# Tuning an antibody Fv against a bacterial DUF2203 protein

The target, a bacterial DUF2203 domain-containing protein: MLFEKYFTPAEAVKTLLLVKQIVRDILNSASELRLLKIGEQKDILDNPVIADHLQKINDYVEEIKELGCFYKDWNFEIGLVDFPSIINEEEVMLCWKSDETEIKYYHYYKDGFAGRKPIPEKYFVEEIVA

The starting antibody Fv: VH: QVQLQQPGTDLVKPGASVKLSCKASGYTFKLFAMHWVKQRPGQGLEWIGNINPYDGDTNQNEKFKNKATLTVDKSSSTAYMHLSSLTSEDSAVYYCAIINIIVDYWGQGTTLTVSS VL: DIVMTQSQKFMSTSVGDRVSVTCKASQNIKNKLAWYQQKPGQSPKALIYSASNRYSGVPDRFTGSGSGTDFTLTISDVQSEDLTEYFCEQSYDTSLTFGGGTKLEIK

Structure prediction before any mutation:
């Protein structure tokens, strides 16, 4: 087991509600950095507004990690989050991209985003005992 | 000021290994992935891979998975690329770069010569 | 593996002309395409991100267009310093790939 927490697809769907908000906050801070044209700045760490946004992104990525998830979009454009999981007795990552309304895909760790496959519907069903 | 400092040259013998360095300054090192790019003389750009200093996660071109190993030292804000089993095909300029839609910063490149 | 193809290795042009460099992706990459300029002996410099957006400090004569699989870098009013090499690059996948490059030469 490579990770401390593993999600069922049902658990990931529940956690996604918070993850969506955090990713929105990450992308908003990245957008502010683009508007500030930090590529033209010589001493970006001395600019308190830029430093604030960089700190916010750091804190938000840490929040994702504290939920047991991993932020994977280091281009800061679309937002991509992996949830460690087990599908068909194999370790995989449930994969969500911020323009997707829900979690529908997984990939093997080595295959990355490009290797995404649909999650079989049966894995979304939780056992209910009345 | 953002800087990616690379040594200018390195000369090594075939069969040896080398560890190329890229020292970053002037930004928050752990928030931006460091990319490595190879360019042989007179040839185009070839992406080797990247490493995210935040968690050490890497993505690599399959061509280089048995050739290059990417690491970072967060305490010194330095990225490293270890190249093994060197041959003349490894003679090239190697760049480190920060590439994303926010910024684009490149090191000056290290010219590696593998020669008997 | 996303292959980026720049079909013309060399293109001839003159100062003051308008020239277009093309790039094709082996699959739909939406707008996740960047253009780079590289002068001899120098590091690459990004010109365009997300297919059509100029990086800060890039002259207005550089224009990026296209989406999906077909992309174009257009240089209007070519200057002598523009007679160098241009690469496209995709960031749609976590593994990045560059095109083979197009060298602009004096006619």
């Amino acid at each position: 087991m490579l990770f401390e927490k593993y999600f069922t697809p049902a658990e990931a769907v529940k956690t996604l509600l918070l993850v969506k908000q955090i990713v929105r906050d990450i992308l908003n801070s990245a957008s502010e950095l683009r508007l500030l044209k930090i590529g033209e700045q010589k001493d970006i760490l001395d600019n308190p507004v830029i430093a604030d946004h960089l700190q916010k992104i750091n804190d938000y990525v840490e929040e994702i990690k504290e939920l047991g998830c991993f932020y994977k979009d280091w281009n800061f454009e679309i937002g991509l989050v992996d949830f460690p999981s087990i599908i068909n007795e194999e370790e995989v990552m449930l994969c969500w991209k911020s323009d997707e309304t829900e979690i529908k895909y997984y990939h093997y760790y080595k295959d990355g985003f490009a290797g995404r496959k649909p999650i079989p519907e049966k894995y979304f069903v939780e056992e209910i005992v009345a | 000021q953002v800087q990616l400092q690379q040594p200018g040259t390195d000369l090594v013998k075939p069969g040896a290994s080398v560890k190329l360095s890229c020292k970053a300054s002037g930004y928050t090192f752990k928030l931006f992935a460091m990319h490595w790019v190879k360019q042989r003389p007179g040839q185009g750009l070839e992406w080797i891979g990247n490493i995210n200093p935040y968690d050490g996660d890497t993505n690599q071109n399959e061509k280089f998975k048995n050739k290059a190993t990417l690491t970072v030292d967060k305490s010194s804000s330095t990225a490293y690329m270890h190249l093994s089993s060197l041959t003349s095909e490894d003679s090239a300029v190697y760049y480190c770069a920060i590439i994303n839609i926010i910024v684009d910063y490149w090191g000056q490149g290290t010219t590696l010569t593998v020669s008997s | 593996d996303i292959v980026m193809t720049q079909s013309q290795k060399f293109m001839s042009t003159s100062v003051g002309d308008r020239v277009s460099v093309t790039c094709k992706a082996s699959q739909n990459i939406k707008n996740k395409l960047a253009w780079y300029q590289q002068k001899p002996g120098q590091s690459p410099k990004a010109l365009i991100y997300s297919a059509s957006n100029r990086y800060s400090g890039v002259p207005d004569r550089f224009t990026g267009s296209g989406s999906g699989t077909d992309f174009t870098l257009t240089i209007s009013d070519v200057q002598s310093e523009d007679l160098t090499e241009y690469f496209c690059e995709q960031s749609y996948d976590t593994s990045l790939t560059f095109g083979g490059g197009t060298k602009l030469e004096i006619k």

The target's site combined helical surfaces (A30 to R34, L54 to K65), a stretch from K37 to L45, and a loop from K72 to E77. Numbering is sequential along each chain, and binder residues are labelled heavy or light. All structures and binding effects here came from computation, not experiment. Each step was compared with the template, the best design up to that point.

## Heavy T28E/A33N

In CDR-H1, heavy T28 grazed the target's L45 and L54, and heavy A33 grazed W74. Our model suggested that T28E/A33N hindered recognition of the target.

Heavy N33 packed against W74, but heavy E28 found no steady partner, and heavy K30 and L31 lost their contacts with N58. Disturbing the loop may have outweighed the added packing.

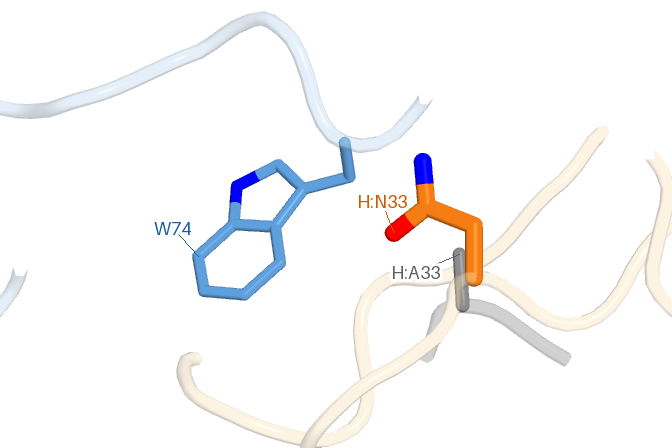
Heavy A33N beside the target's W74, with the old side chain gray, the new one orange and target residues blue. Dashes in these pictures mark polar contacts in a single prediction; the discussion ignores those that don't recur across predictions.

## Heavy G26W with light K32R

Heavy G26 brushed the target's I44 and L45, while light K32 lay against E77 and I78, forming a salt bridge with E77. Modeling suggested that, with both mutations, the binder roughly retained its affinity.

Heavy W26 packed on I44, and light R32 kept the packing without the salt bridge. Heavy Q1 and K30 also lost hydrogen bonds, so gains and losses may have cancelled. The template stayed.

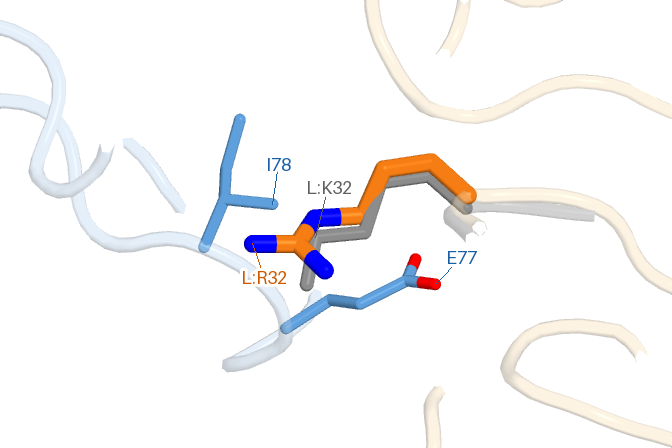
Light K32R near the target's E77 and I78, with the old binder overlaid on the new pose.

## Heavy N52Q/V103L

Heavy N52 in CDR-H2 rested on the target's W74, and heavy V103 in CDR-H3 on I38. In the N52Q/V103L variant, the predicted interaction was strengthened, and this became the template.

Both side chains grew by one carbon, and the pose shifted. Heavy Q52 stayed on W74, while heavy L103 reached the hydrophobic I44. Heavy D55 gained a salt bridge with K72, and heavy N100 a hydrogen bond to the W74 backbone. The extra reach plausibly reseated the binder, though neither mutation can be credited alone.

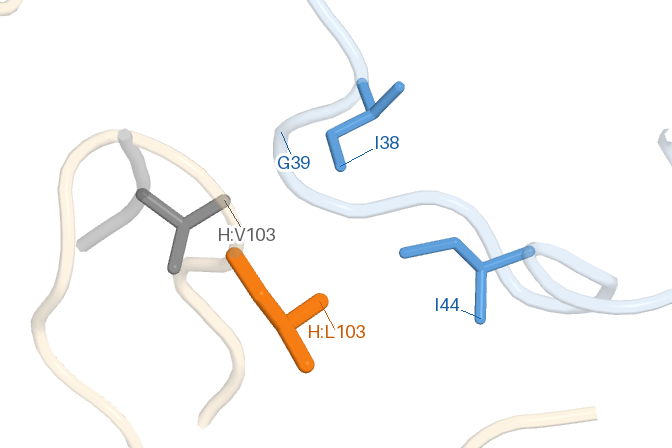
Heavy V103L with the target's I38, G39 and I44.

## Heavy Q52N/Y54E

Heavy Q52 contacted the target's W74, and heavy Y54 lay against both V61 and W74. Judged against the template, the Q52N/Y54E variant's modelled hold was far looser.

Heavy N52 still touched W74. Heavy E54 formed a salt bridge with K65, but gave up the ring's packing and sat near the negatively charged E62. One new ion pair probably could not pay for repulsion and lost hydrophobic contact.

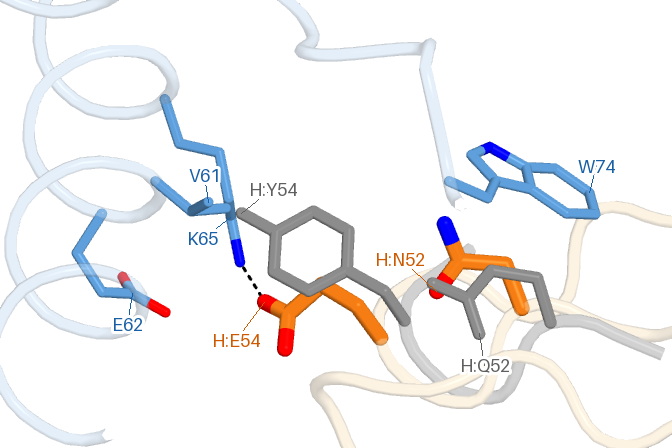
Heavy Y54E and Q52N among the target's V61, E62, K65 and W74.

## Heavy L31Q with light S56Y

Heavy L31 nestled against the target's I57, N58 and F76, and light S56 in CDR-L2 touched K37. In silico, this pair lowered affinity.

Heavy Q31 contacted L54 and N58, light Y56 spanned K37 and E40, and the pose moved, breaking the salt bridge from heavy D55 to K72. A polar amide likely suited I57 and F76 less than leucine did, though the bulky tyrosine may share the blame.

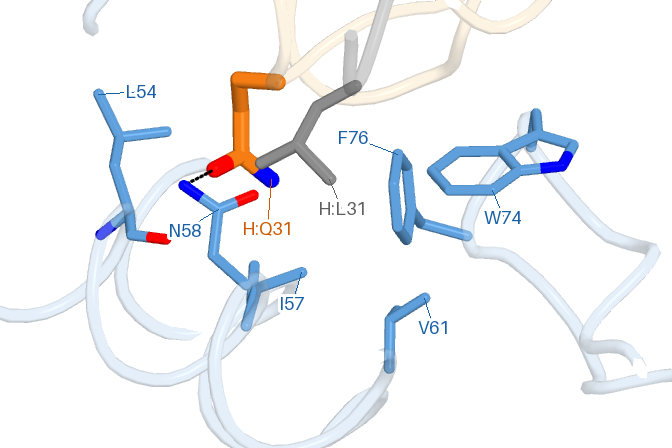
Heavy L31Q near the target's L54, I57, N58 and F76.

## Light Y55F

Light Y55 in CDR-L2 had no steady target contact. Our model suggested that Y55F had little effect on recognition.

Light F55 packed on the target's G39, but the template was kept. The hydroxyl appeared dispensable, and the new contact too modest to matter.

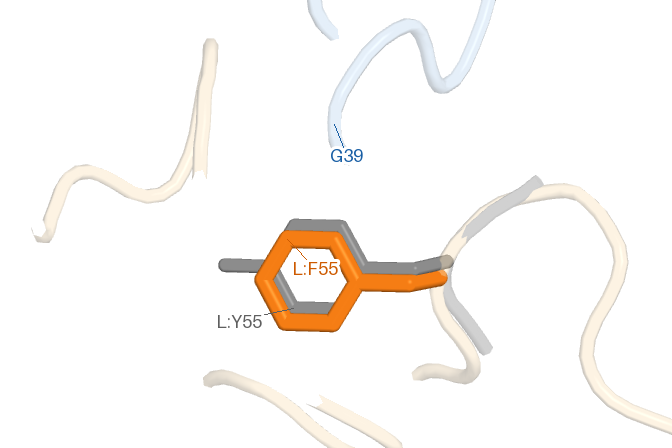
Light Y55F beside the target's G39.

## Heavy F29Y/Q52D

Heavy F29 made no lasting contact with the target, while heavy Q52 sat on W74. Modeling suggested that, upon F29Y/Q52D, the binder lost much of its affinity.

Heavy Y29 stayed off the target and heavy D52 stayed on W74, but the pose shifted and heavy V2, K30 and N100 lost hydrogen bonds. A charge against tryptophan may be costly, or the added hydroxyl may have disturbed CDR-H1 from within.

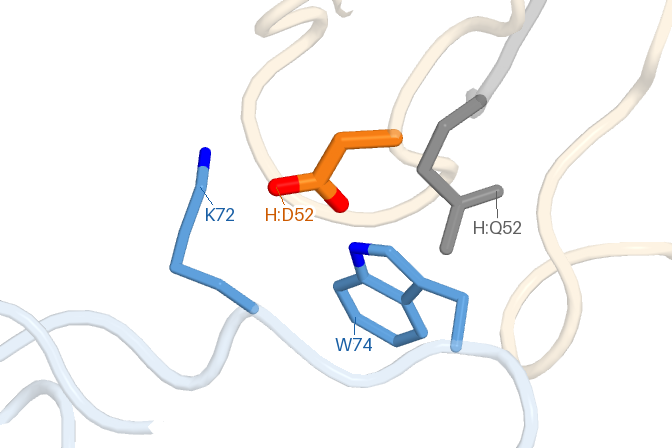
Heavy Q52D with the target's K72 and W74.

## Heavy G26E

Heavy G26 only skimmed the target's L45. In the G26E variant, the computed interaction was weakened.

Heavy E26 found no partner, heavy Q1 and V2 lost contacts with K42, and heavy K30 lost its hydrogen bond to N58. Since the earlier variant carrying tryptophan here was tolerated, charge near a hydrophobic patch seemed a likelier problem than size.

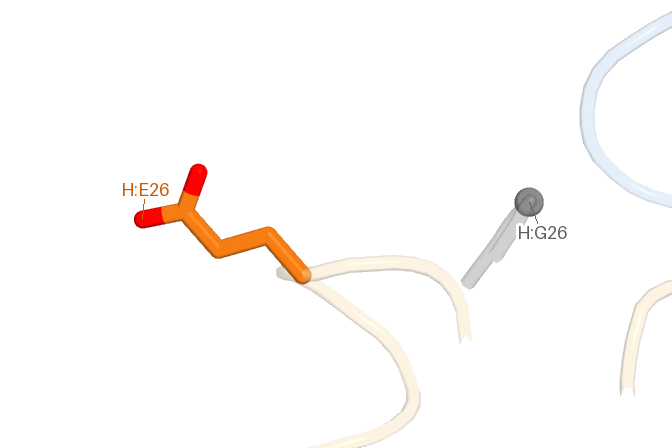
Heavy G26E, with the old binder overlaid on the new pose and no target residue close enough to show.

## Heavy F32Y

Heavy F32 in CDR-H1 packed against the target's L54. Next to the template, the F32Y variant's predicted hold was far looser.

Heavy Y32 scarcely reached L54, and the pose shifted. New contacts elsewhere did not compensate. A single hydroxyl made the difference, suggesting a snug, nonpolar spot with no room or partner for it.

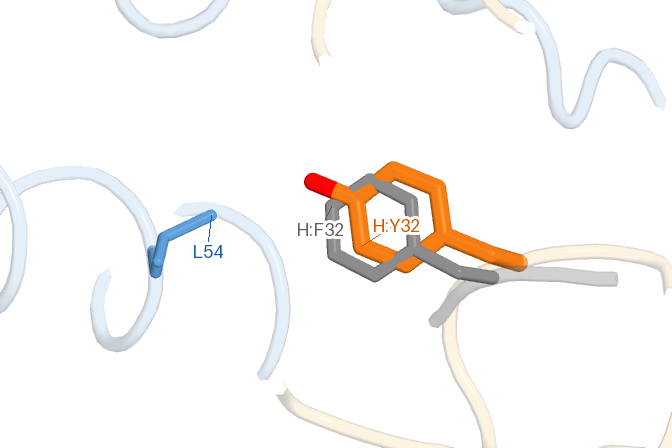
Heavy F32Y beside the target's L54.

## Heavy F32L/Y54T

Heavy F32 leaned on the target's L54, and heavy Y54 on V61 and W74. In silico, F32L/Y54T lowered affinity.

Heavy L32 kept the L54 contact in a shifted pose, but heavy T54 merely grazed N58. Threonine was probably too short to cover V61 and W74, although shrinking heavy F32 may also have contributed.

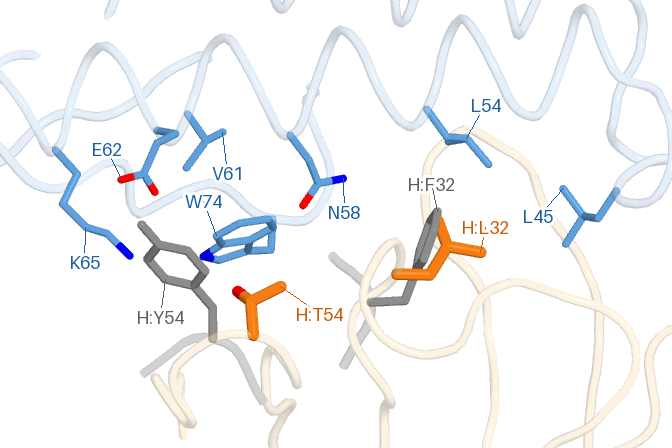
Heavy Y54T and F32L near the target's L54, N58, V61 and W74.

## Light S56G

Light S56 lay against the target's K37. Our model suggested that S56G enhanced recognition, making it the new template.

Light G56 only brushed K37, G39 and E40, while heavy Q1 gained a backbone hydrogen bond with K42 and heavy I101 packed on E77. Removing the side chain may have let the surfaces settle together, though both contacts had also appeared in poorer variants and do not explain the gain alone.

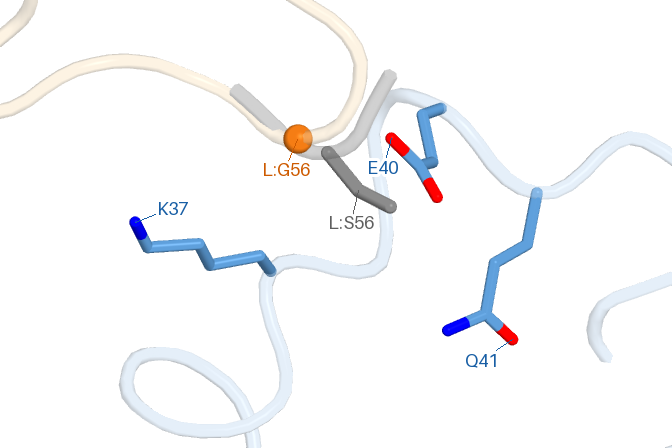
Light S56G near the target's K37, E40 and Q41.

## Heavy I101T with light Y55F

Heavy I101 in CDR-H3 packed between the target's charged R34 and E77, while light Y55 lacked a steady contact. Modeling suggested that, with these mutations, the binder gained affinity, and both were carried forward.

Heavy T101 hydrogen-bonded to R34, light F55 grazed I38, and heavy L31 and I102 added packing on L54 and R34, respectively. Y55F alone had been neutral on an earlier template, so threonine was the likelier contributor: it kept a branched shape while offering arginine a polar partner.

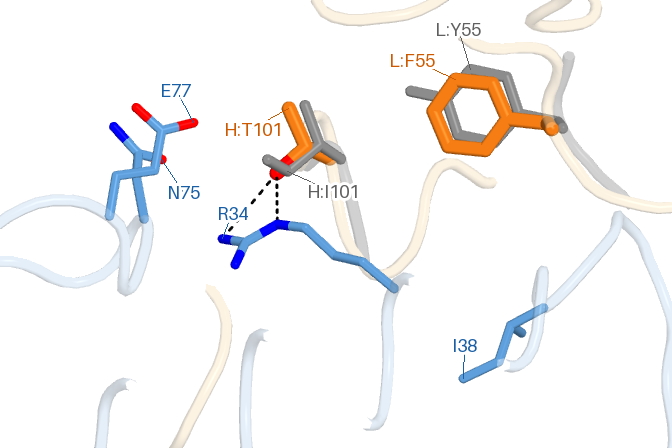
Heavy I101T and light Y55F with the target's R34, I38, N75 and E77.

## Heavy Y105F

Heavy Y105 packed on the target's G39 and E40 and hydrogen-bonded to the backbone of G39 and Q41. In the Y105F variant, the predicted interaction was about preserved, and the template stayed.

Heavy F105 kept only the E40 packing. The hydrogen bonds may have added little because water can satisfy the same groups.

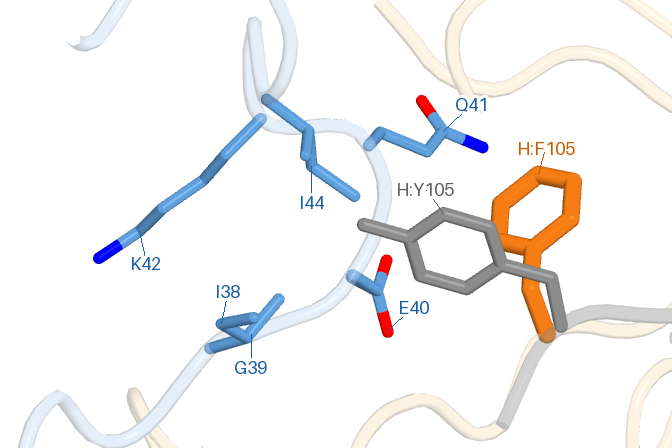
Heavy Y105F beside the target's G39, E40 and Q41.

## Heavy Y54H with light G56A

Heavy Y54 packed on the target's V61, E62 and W74 and hydrogen-bonded to E62, while light G56 skimmed K37 through E40. Against the template, this variant's modelled hold was looser.

Heavy H54 kept the hydrogen bond and the V61 and W74 contacts, but no longer packed on E62. Light A56 pressed on K37, as serine had. The smaller ring, the added methyl or both could have been responsible.

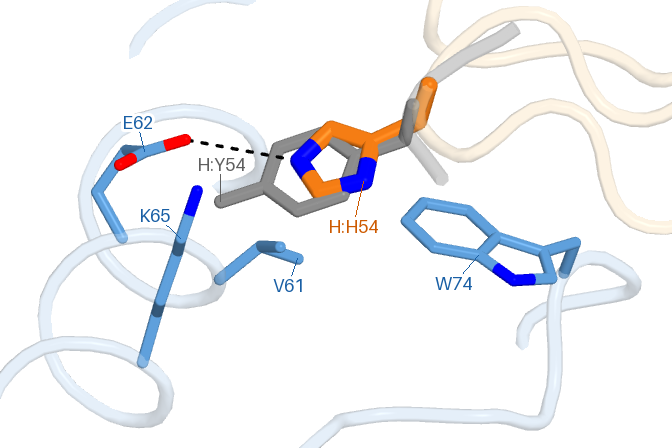
Heavy Y54H among the target's V61, E62, K65 and W74.

## The final design

The best design combined heavy N52Q/I101T/V103L with light Y55F/S56G. It was predicted to bind far better than the start, with a confidently modelled interface.

Its sequence: VH: QVQLQQPGTDLVKPGASVKLSCKASGYTFKLFAMHWVKQRPGQGLEWIGNIQPYDGDTNQNEKFKNKATLTVDKSSSTAYMHLSSLTSEDSAVYYCAIINTILDYWGQGTTLTVSS VL: DIVMTQSQKFMSTSVGDRVSVTCKASQNIKNKLAWYQQKPGQSPKALIYSASNRFGGVPDRFTGSGSGTDFTLTISDVQSEDLTEYFCEQSYDTSLTFGGGTKLEIK

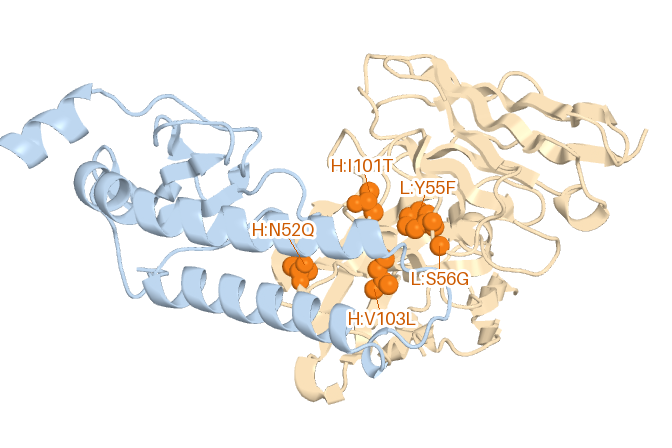
The final complex, with the target pale blue, the binder pale orange and side chains that differ from the start as orange spheres.

## What this target wants

The predictions favored a hydrophobic core supplied by the heavy chain: L31 against the target's L54, I57 and F76, F32 on L54, I102 on A30, L33 and F76, and L103 on I44. Over W74, they favored glutamine at heavy 52 and tyrosine at heavy 54, although these positions were only changed alongside others.

Around that core, the preferred design matched charges with polar partners: heavy T101 with R34, heavy K30 with E62, heavy D55 and D57 with K72, and light K32 with E77. Glycine did best at light 56, while either tyrosine or phenylalanine served at heavy 105.

The predictions argued most directly against a hydroxyl on the heavy 32 ring and glutamate at heavy 26. More tentatively, they disfavored acids at heavy 52 or 54, a smaller residue at heavy 54, and a polar one at heavy 31.